# Fitting a nanobody to an immunity protein

A phenylalanine on one of the target's helices met all three binding loops (CDRs) of the starting nanobody. That target was an Immunity protein 63 domain-containing protein from an unclassified Pseudodesulfovibrio. Every structure and binding effect described here was computed rather than measured.

Target: MKTIKELQNELLRIGQIINANEDYLRIGEGVDVIIDVKIHGDEYHYIVIERGNEQKRIITNSSFELMFLFISSAAFSLSSRYAANNKIPGQDFRRLMFQHYLELLRRIGPRWEKRGQQKIDEILKKYPYEDE

Starting nanobody: QVQLVETGGGLVQAGGSLRLSCVASGGTSRIAITGWFRQAPGKERDFVAGIITSDGTTYYQDSVKGRFTISRDNAKNTVYLQMNSLKPEDTAVYYCKAELGDIPFGLLGGSVWGRGTLVTVSS

Folding the sequences together gives this model.
Amino acid sequence: MKTIKELQNELLRIGQIINANEDYLRIGEGVDVIIDVKIHGDEYHYIVIERGNEQKRIITNSSFELMFLFISSAAFSLSSRYAANNKIPGQDFRRLMFQHYLELLRRIGPRWEKRGQQKIDEILKKYPYEDE
Amino acid sequence: QVQLVETGGGLVQAGGSLRLSCVASGGTSRIAITGWFRQAPGKERDFVAGIITSDGTTYYQDSVKGRFTISRDNAKNTVYLQMNSLKPEDTAVYYCKAELGDIPFGLLGGSVWGRGTLVTVSS
């Protein structure tokens, strides 16, 4: 189990590898959306708070899975901007975005890329690509 | 469920202006990207402009750059398309599309379309 301080330090360190906006990596800080982390026994609770109200709670005993939630959000922000700036007419926006997202995660390491690919596969199973 | 309603279409002479509105309701925190598309008679639906909710990044089809501006009013859950210097070739049904997401993963997939609003630009 990592402490909140150790998690925060590791998130900022990893975020530098992809040049992430650190606002996505701050635990318990924010303006419109706050992501908090609470430790209960051997569980991490990832808590999404919007305008003071809890909207979502994700529970895991894995520090890697917990950190993936933060890093995924930061990588999404970078990759969505990349896709917007490089949009291919007629193509589902997510094709280029997911490609860049995986490239960012690969810079961190192969475990991160593999985990990102697993999430993309899960999304596409429910929402296959739909070109325009 | 997210619903989108477009307004502001109509008849306008070439060189004129219109502002389209796309009002979202029902779970609007799930909207990751809002876009405008248009379909002229006998043609495929074409992308016009998009805006990313999280940071306000905008992007445009080349043929409308400098003439059209997409913007968002967060308080009203409304996305606008300001259309200036209109041309007859801009005549189309304009559709609003929301691409859905979820924190922390942002854009997940699934989308919602409005019913469209007709814009006619006369010579």

Numbering runs sequentially along each chain, without an antibody scheme, making that phenylalanine F93. Each trial was compared with the working design, the best one up to that point.

## Trial 1: I52Y/Y59S

With I52Y/Y59S in CDR2, the modelled interface deteriorated sharply. I52 had rested on target S80, and Y59 on target A84, K87 and F93. The variant could not be placed reliably, leaving its contacts unknown.

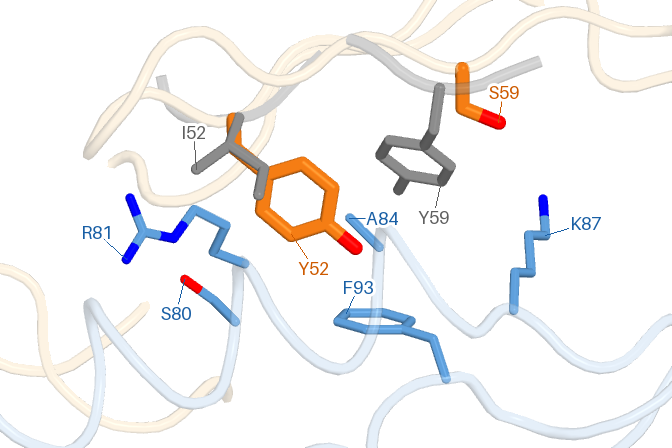
I52Y/Y59S, with old side chains gray, new ones orange, and target S80, A84, K87 and F93 blue. Throughout, dashed lines are the polar contacts of just the one model drawn; a bond that most other predictions lack is treated as absent in the text.

## Trial 2: Y59R/G106K/G109L

Y59R/G106K/G109L was expected to be a much weaker binder. In CDR3, G106 had grazed target F76, and G109 target R94, I123 and Y127. No dependable binding geometry emerged to show which change was responsible.

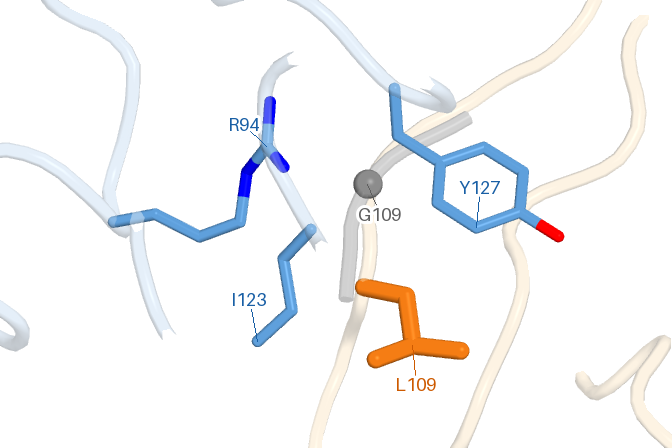
G109L beside target R94, I123 and Y127.

## Trial 3: I33L/Y59D/P104F

I33L/Y59D/P104F, spanning all three loops, made the modelled interaction far weaker. I33 and Y59 had both touched target F93, while P104 had shared a backbone hydrogen bond with target S73. Where their replacements would sit was uncertain.

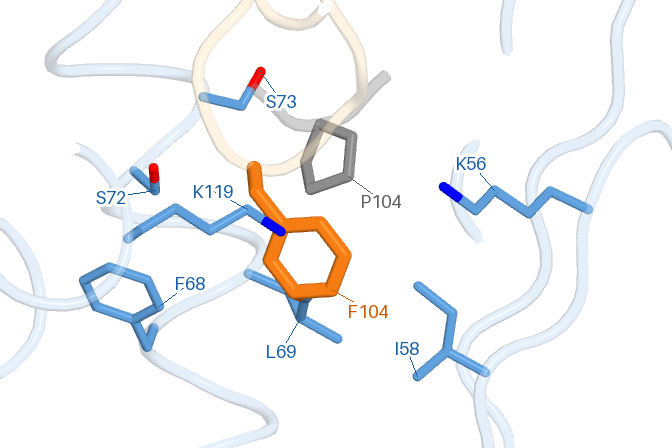
P104F among target K56, I58, L69 and S73.

## Trial 4: Y59L

Y59L alone caused a large deterioration in the modelled interface. Leucine still touched target A84 and K87 but no longer reached F93. In this setting, the tyrosine's reach seemed worth more than a new hydrogen bond from the binder's G109 backbone to target Y127.

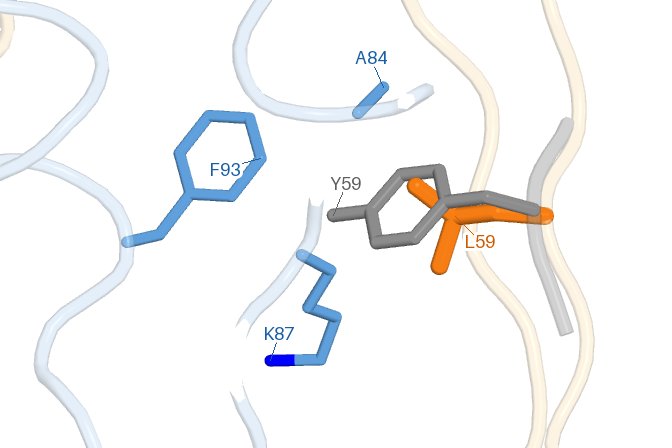
Y59L with target A84, K87 and F93.

## Trial 5: I52H/D102Q/G109S

After I52H/D102Q/G109S, the modelled interaction was much weaker. Glutamine removed the charge behind CDR3's salt bridge to target K56, and histidine brought a polar ring to the position beside target S80. Without a trustworthy structure, the cause stayed open.

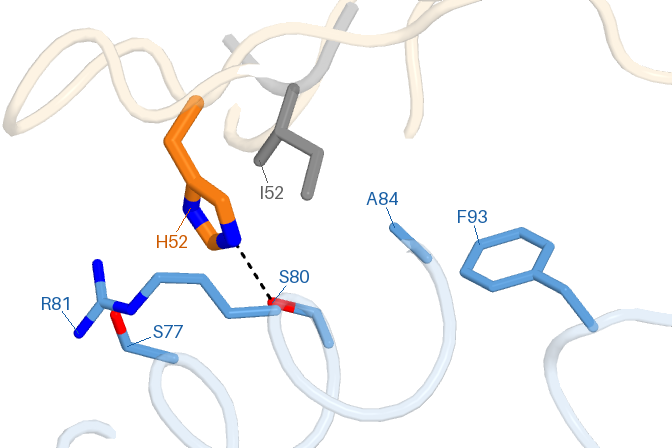
I52H near target S77, S80 and R81.

## Trial 6: I52W/G109W

I52W/G109W was predicted to bind far more weakly. The tryptophans may have been too bulky, one near target S80 and the other near target R94, I123 and Y127, but the complex was too uncertain to confirm this.

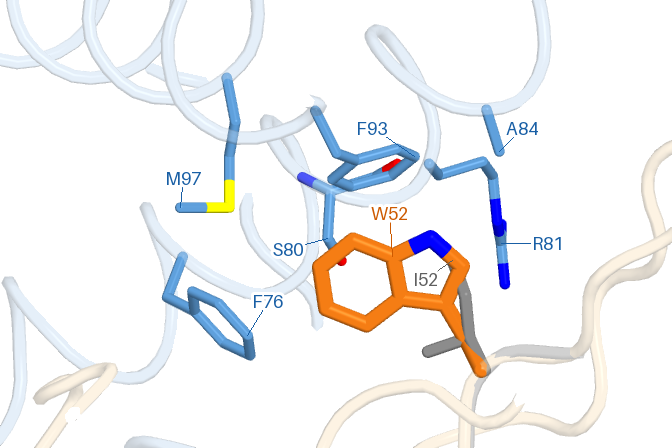
I52W laid onto the earlier design's pose, near target F76, S80 and F93.

## Trial 7: A32F/E99Y

A32F/E99Y improved the modelled interface and became the working design. In CDR1, F32 reached target F76, where alanine had made no lasting contact. In CDR3, Y99 removed a negative charge near target D92 and hydrogen-bonded to target E132. Aromatic packing, relief of repulsion or both could explain the gain.

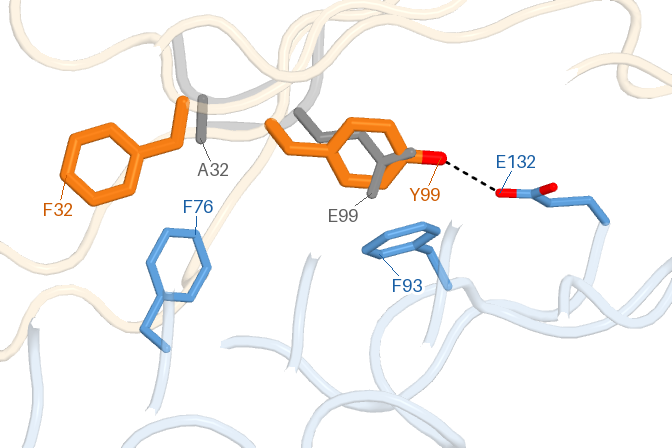
A32F/E99Y with target F76, F93 and E132.

## Trial 8: I103D/F105Y

The CDR3 pair I103D/F105Y weakened the modelled interaction. Y105 kept the phenylalanine's contacts and added a hydrogen bond to target R115. D103 formed a salt bridge with target K119 but gave up packing on target V48 and a backbone hydrogen bond to K56. Those losses may have outweighed the new polar contacts.

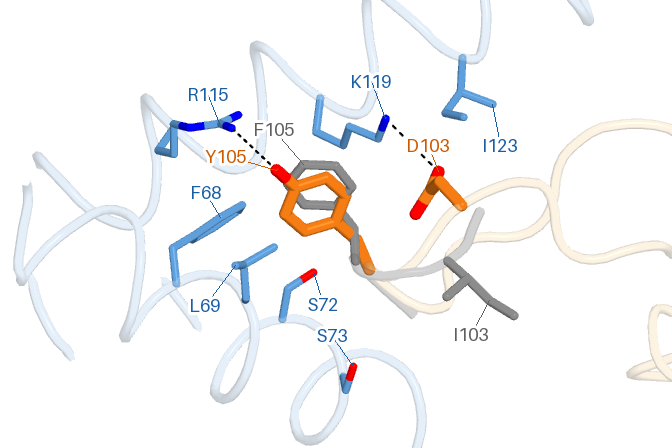
I103D/F105Y near target F68, L69, R115 and K119.

## Trial 9: S54L

S54L, in CDR2, was expected to be a weaker binder. Serine's hydrogen bond to target Y24 gave way to nonpolar contact. Elsewhere some packing was gained, but binder F105 lost touch with target K119, so the cost may not have been local.

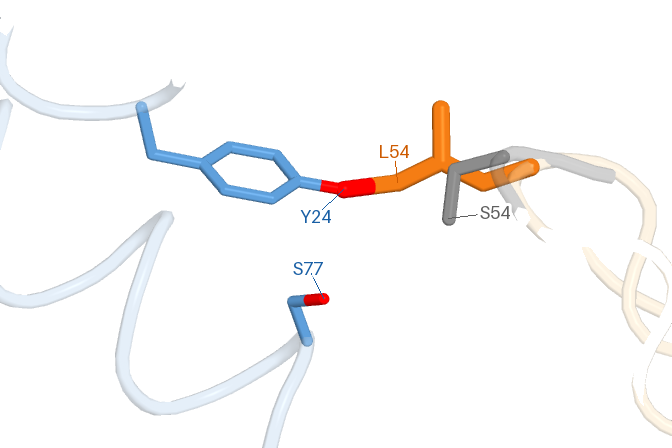
S54L beside target Y24 and S77.

## Trial 10: T57Q

With T57Q, also in CDR2, the modelled interface deteriorated. Threonine had only brushed the target, whereas glutamine lay against target R81 and hydrogen-bonded to both R81 and N85. The contacts did not explain this result.

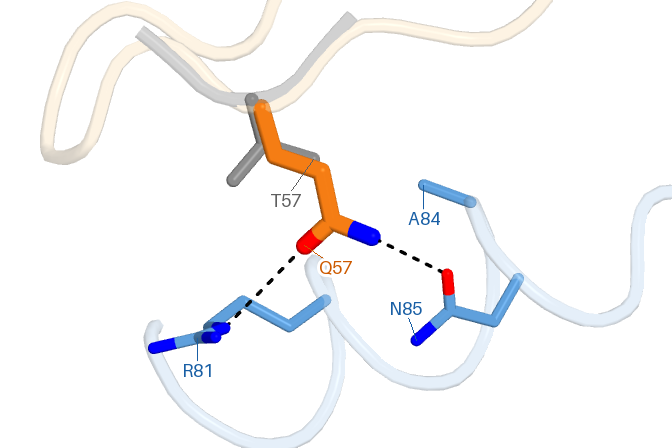
T57Q with target R81, A84 and N85.

## Trial 11: Y59Q

Y59Q left the modelled interaction much weaker. Glutamine stayed against target A84 and K87 and hydrogen-bonded to the A84 backbone. Like leucine, however, it missed target F93, and the new bond apparently could not compensate.

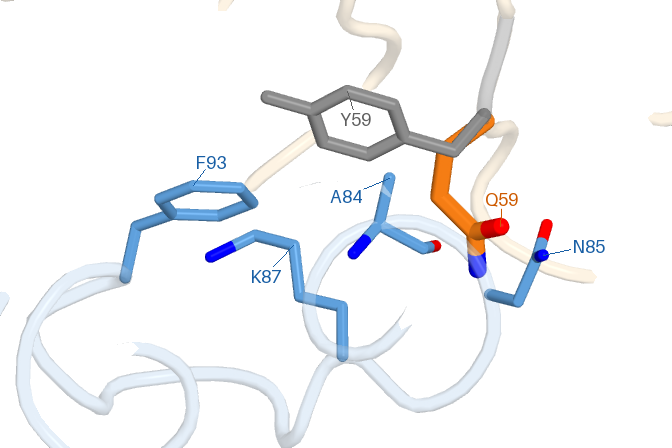
Y59Q beside target A84, N85, K87 and F93.

## Trial 12: S54Y/Y59R/D102L

S54Y/Y59R/D102L brought a steep drop in predicted binding. It replaced a hydrogen-bond partner of target Y24, the ring beside target F93, and an aspartate then paired with target K119. No credible arrangement of the complex emerged, and the effects could not be separated.

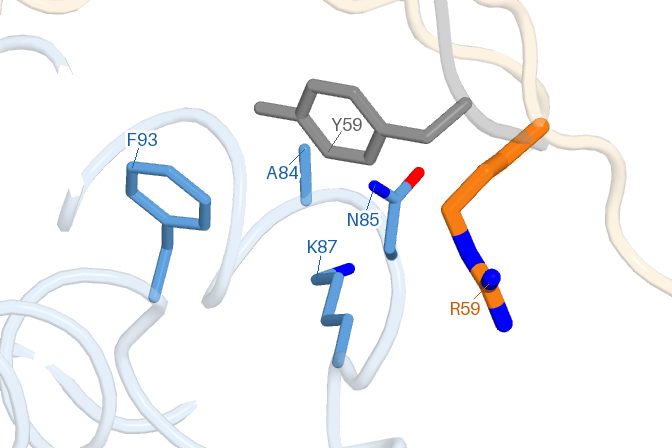
Y59R near target A84, N85, K87 and F93.

## Trial 13: P104A

P104A strengthened the modelled interaction and was carried forward. This CDR3 position kept touching target K56, let go of I58 and L69, and switched its backbone hydrogen bond from target S73 to Y46. Binder I103 and L107 gained packing on target K56 and F98, respectively. Removing proline frees a backbone NH and loosens the chain, which may have let the loop settle better.

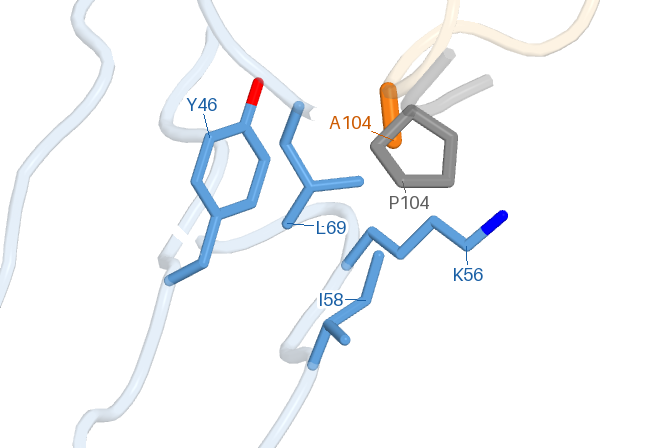
P104A with target Y46, K56, I58 and L69.

## Trial 14: S54R/G106A

Under S54R/G106A, the modelled interface deteriorated. R54 packed against and hydrogen-bonded to target Y24, and the A106 backbone bonded to target K119. However, binder A104 lost its bond to target Y46, and binder K97 its salt bridge to target E132. Replacing the flexible glycine may have shifted CDR3.

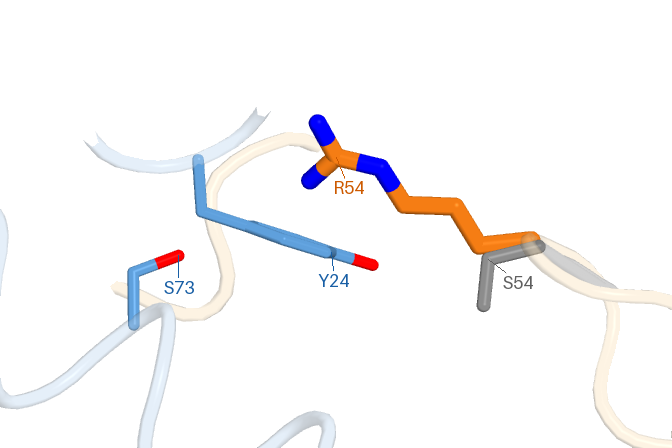
S54R with target Y24 and S73.

## Trial 15: S54R/G109D/G110I

S54R/G109D/G110I was expected to be a stronger binder and became the working design. R54 leaned on target Y24. D109 retained glycine's backbone hydrogen bond to target R94 while adding contact with I123 and Y127, and binder I110 also settled against Y127. Since S54R appeared in both this trial and the previous one, the CDR3 changes probably made the difference between them.

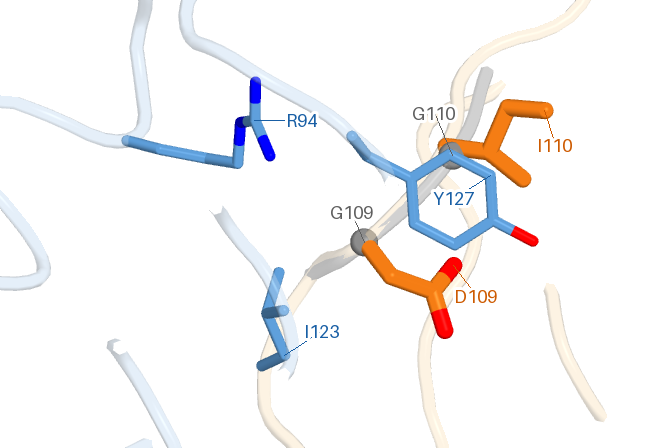
G109D/G110I beside target R94, I123 and Y127.

## Trial 16: F32L/Y59V/L108V

F32L/Y59V/L108V left predicted binding essentially unchanged and was not kept. L32 still met target F76, V59 touched target R81 and A84 but not K87 or F93, and V108 retained only target R94 and M97. New packing elsewhere, including binder I33 on target F76, may have offset the losses.

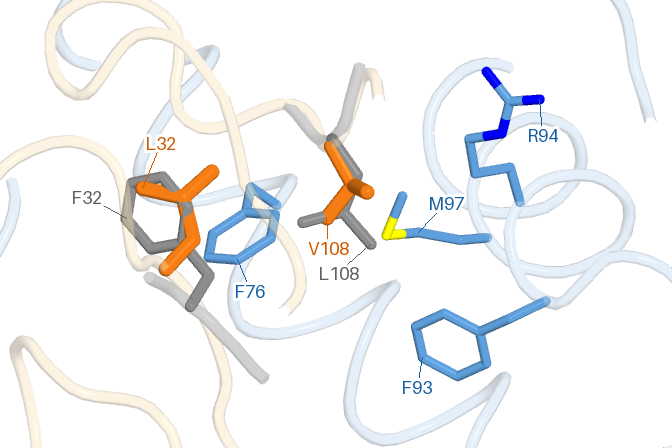
F32L and L108V with target F76, F93, R94 and M97.

## The resulting design

The best design came from trial 15 and carried A32F/S54R/E99Y/P104A/G109D/G110I. Its interface was confidently modelled, and it was expected to be a much stronger binder than the starting nanobody.

Final nanobody: QVQLVETGGGLVQAGGSLRLSCVASGGTSRIFITGWFRQAPGKERDFVAGIITRDGTTYYQDSVKGRFTISRDNAKNTVYLQMNSLKPEDTAVYYCKAYLGDIAFGLLDISVWGRGTLVTVSS

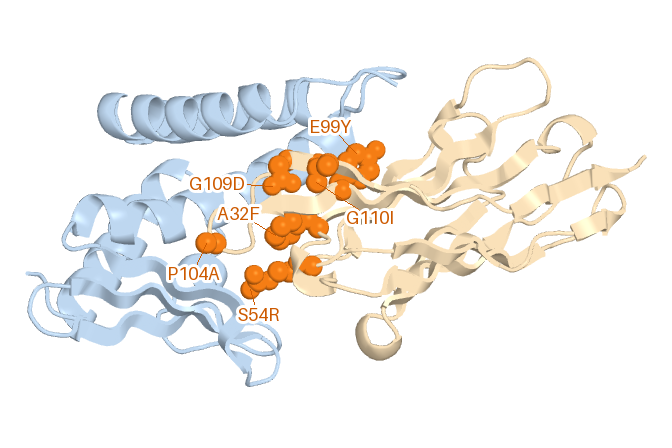
The whole final complex, with the target pale blue, the binder pale orange and side chains that differ from the start as orange spheres.

## What this target wants

The predictions favored a largely hydrophobic CDR3. Binder I103 lay on target V48, F105 on target F68 and L69, and L107 and L108 across the patch around target F76, F93 and M97. Alanine was preferred to proline at binder position 104. Binder F32 with Y99, and R54 with D109 and I110, helped as groups, so their individual shares remain unknown. Charges were complementary, with binder D55, K97 and D102 pairing with target R81, E132 and K56, respectively.

In CDR2, the predictions favored tyrosine at 59, against target A84, K87 and F93. Both single replacements were very costly, although valine was tolerated alongside other changes in a later design.

The models argued against leucine at binder position 54 and glutamine at 57. More tentatively, because these came in combinations, they disfavored rings at 52, an acid at 99 or 103, loss of the charge at 102, and replacement of G106. Extra hydrogen bonds alone were a poor guide to stronger predicted binding.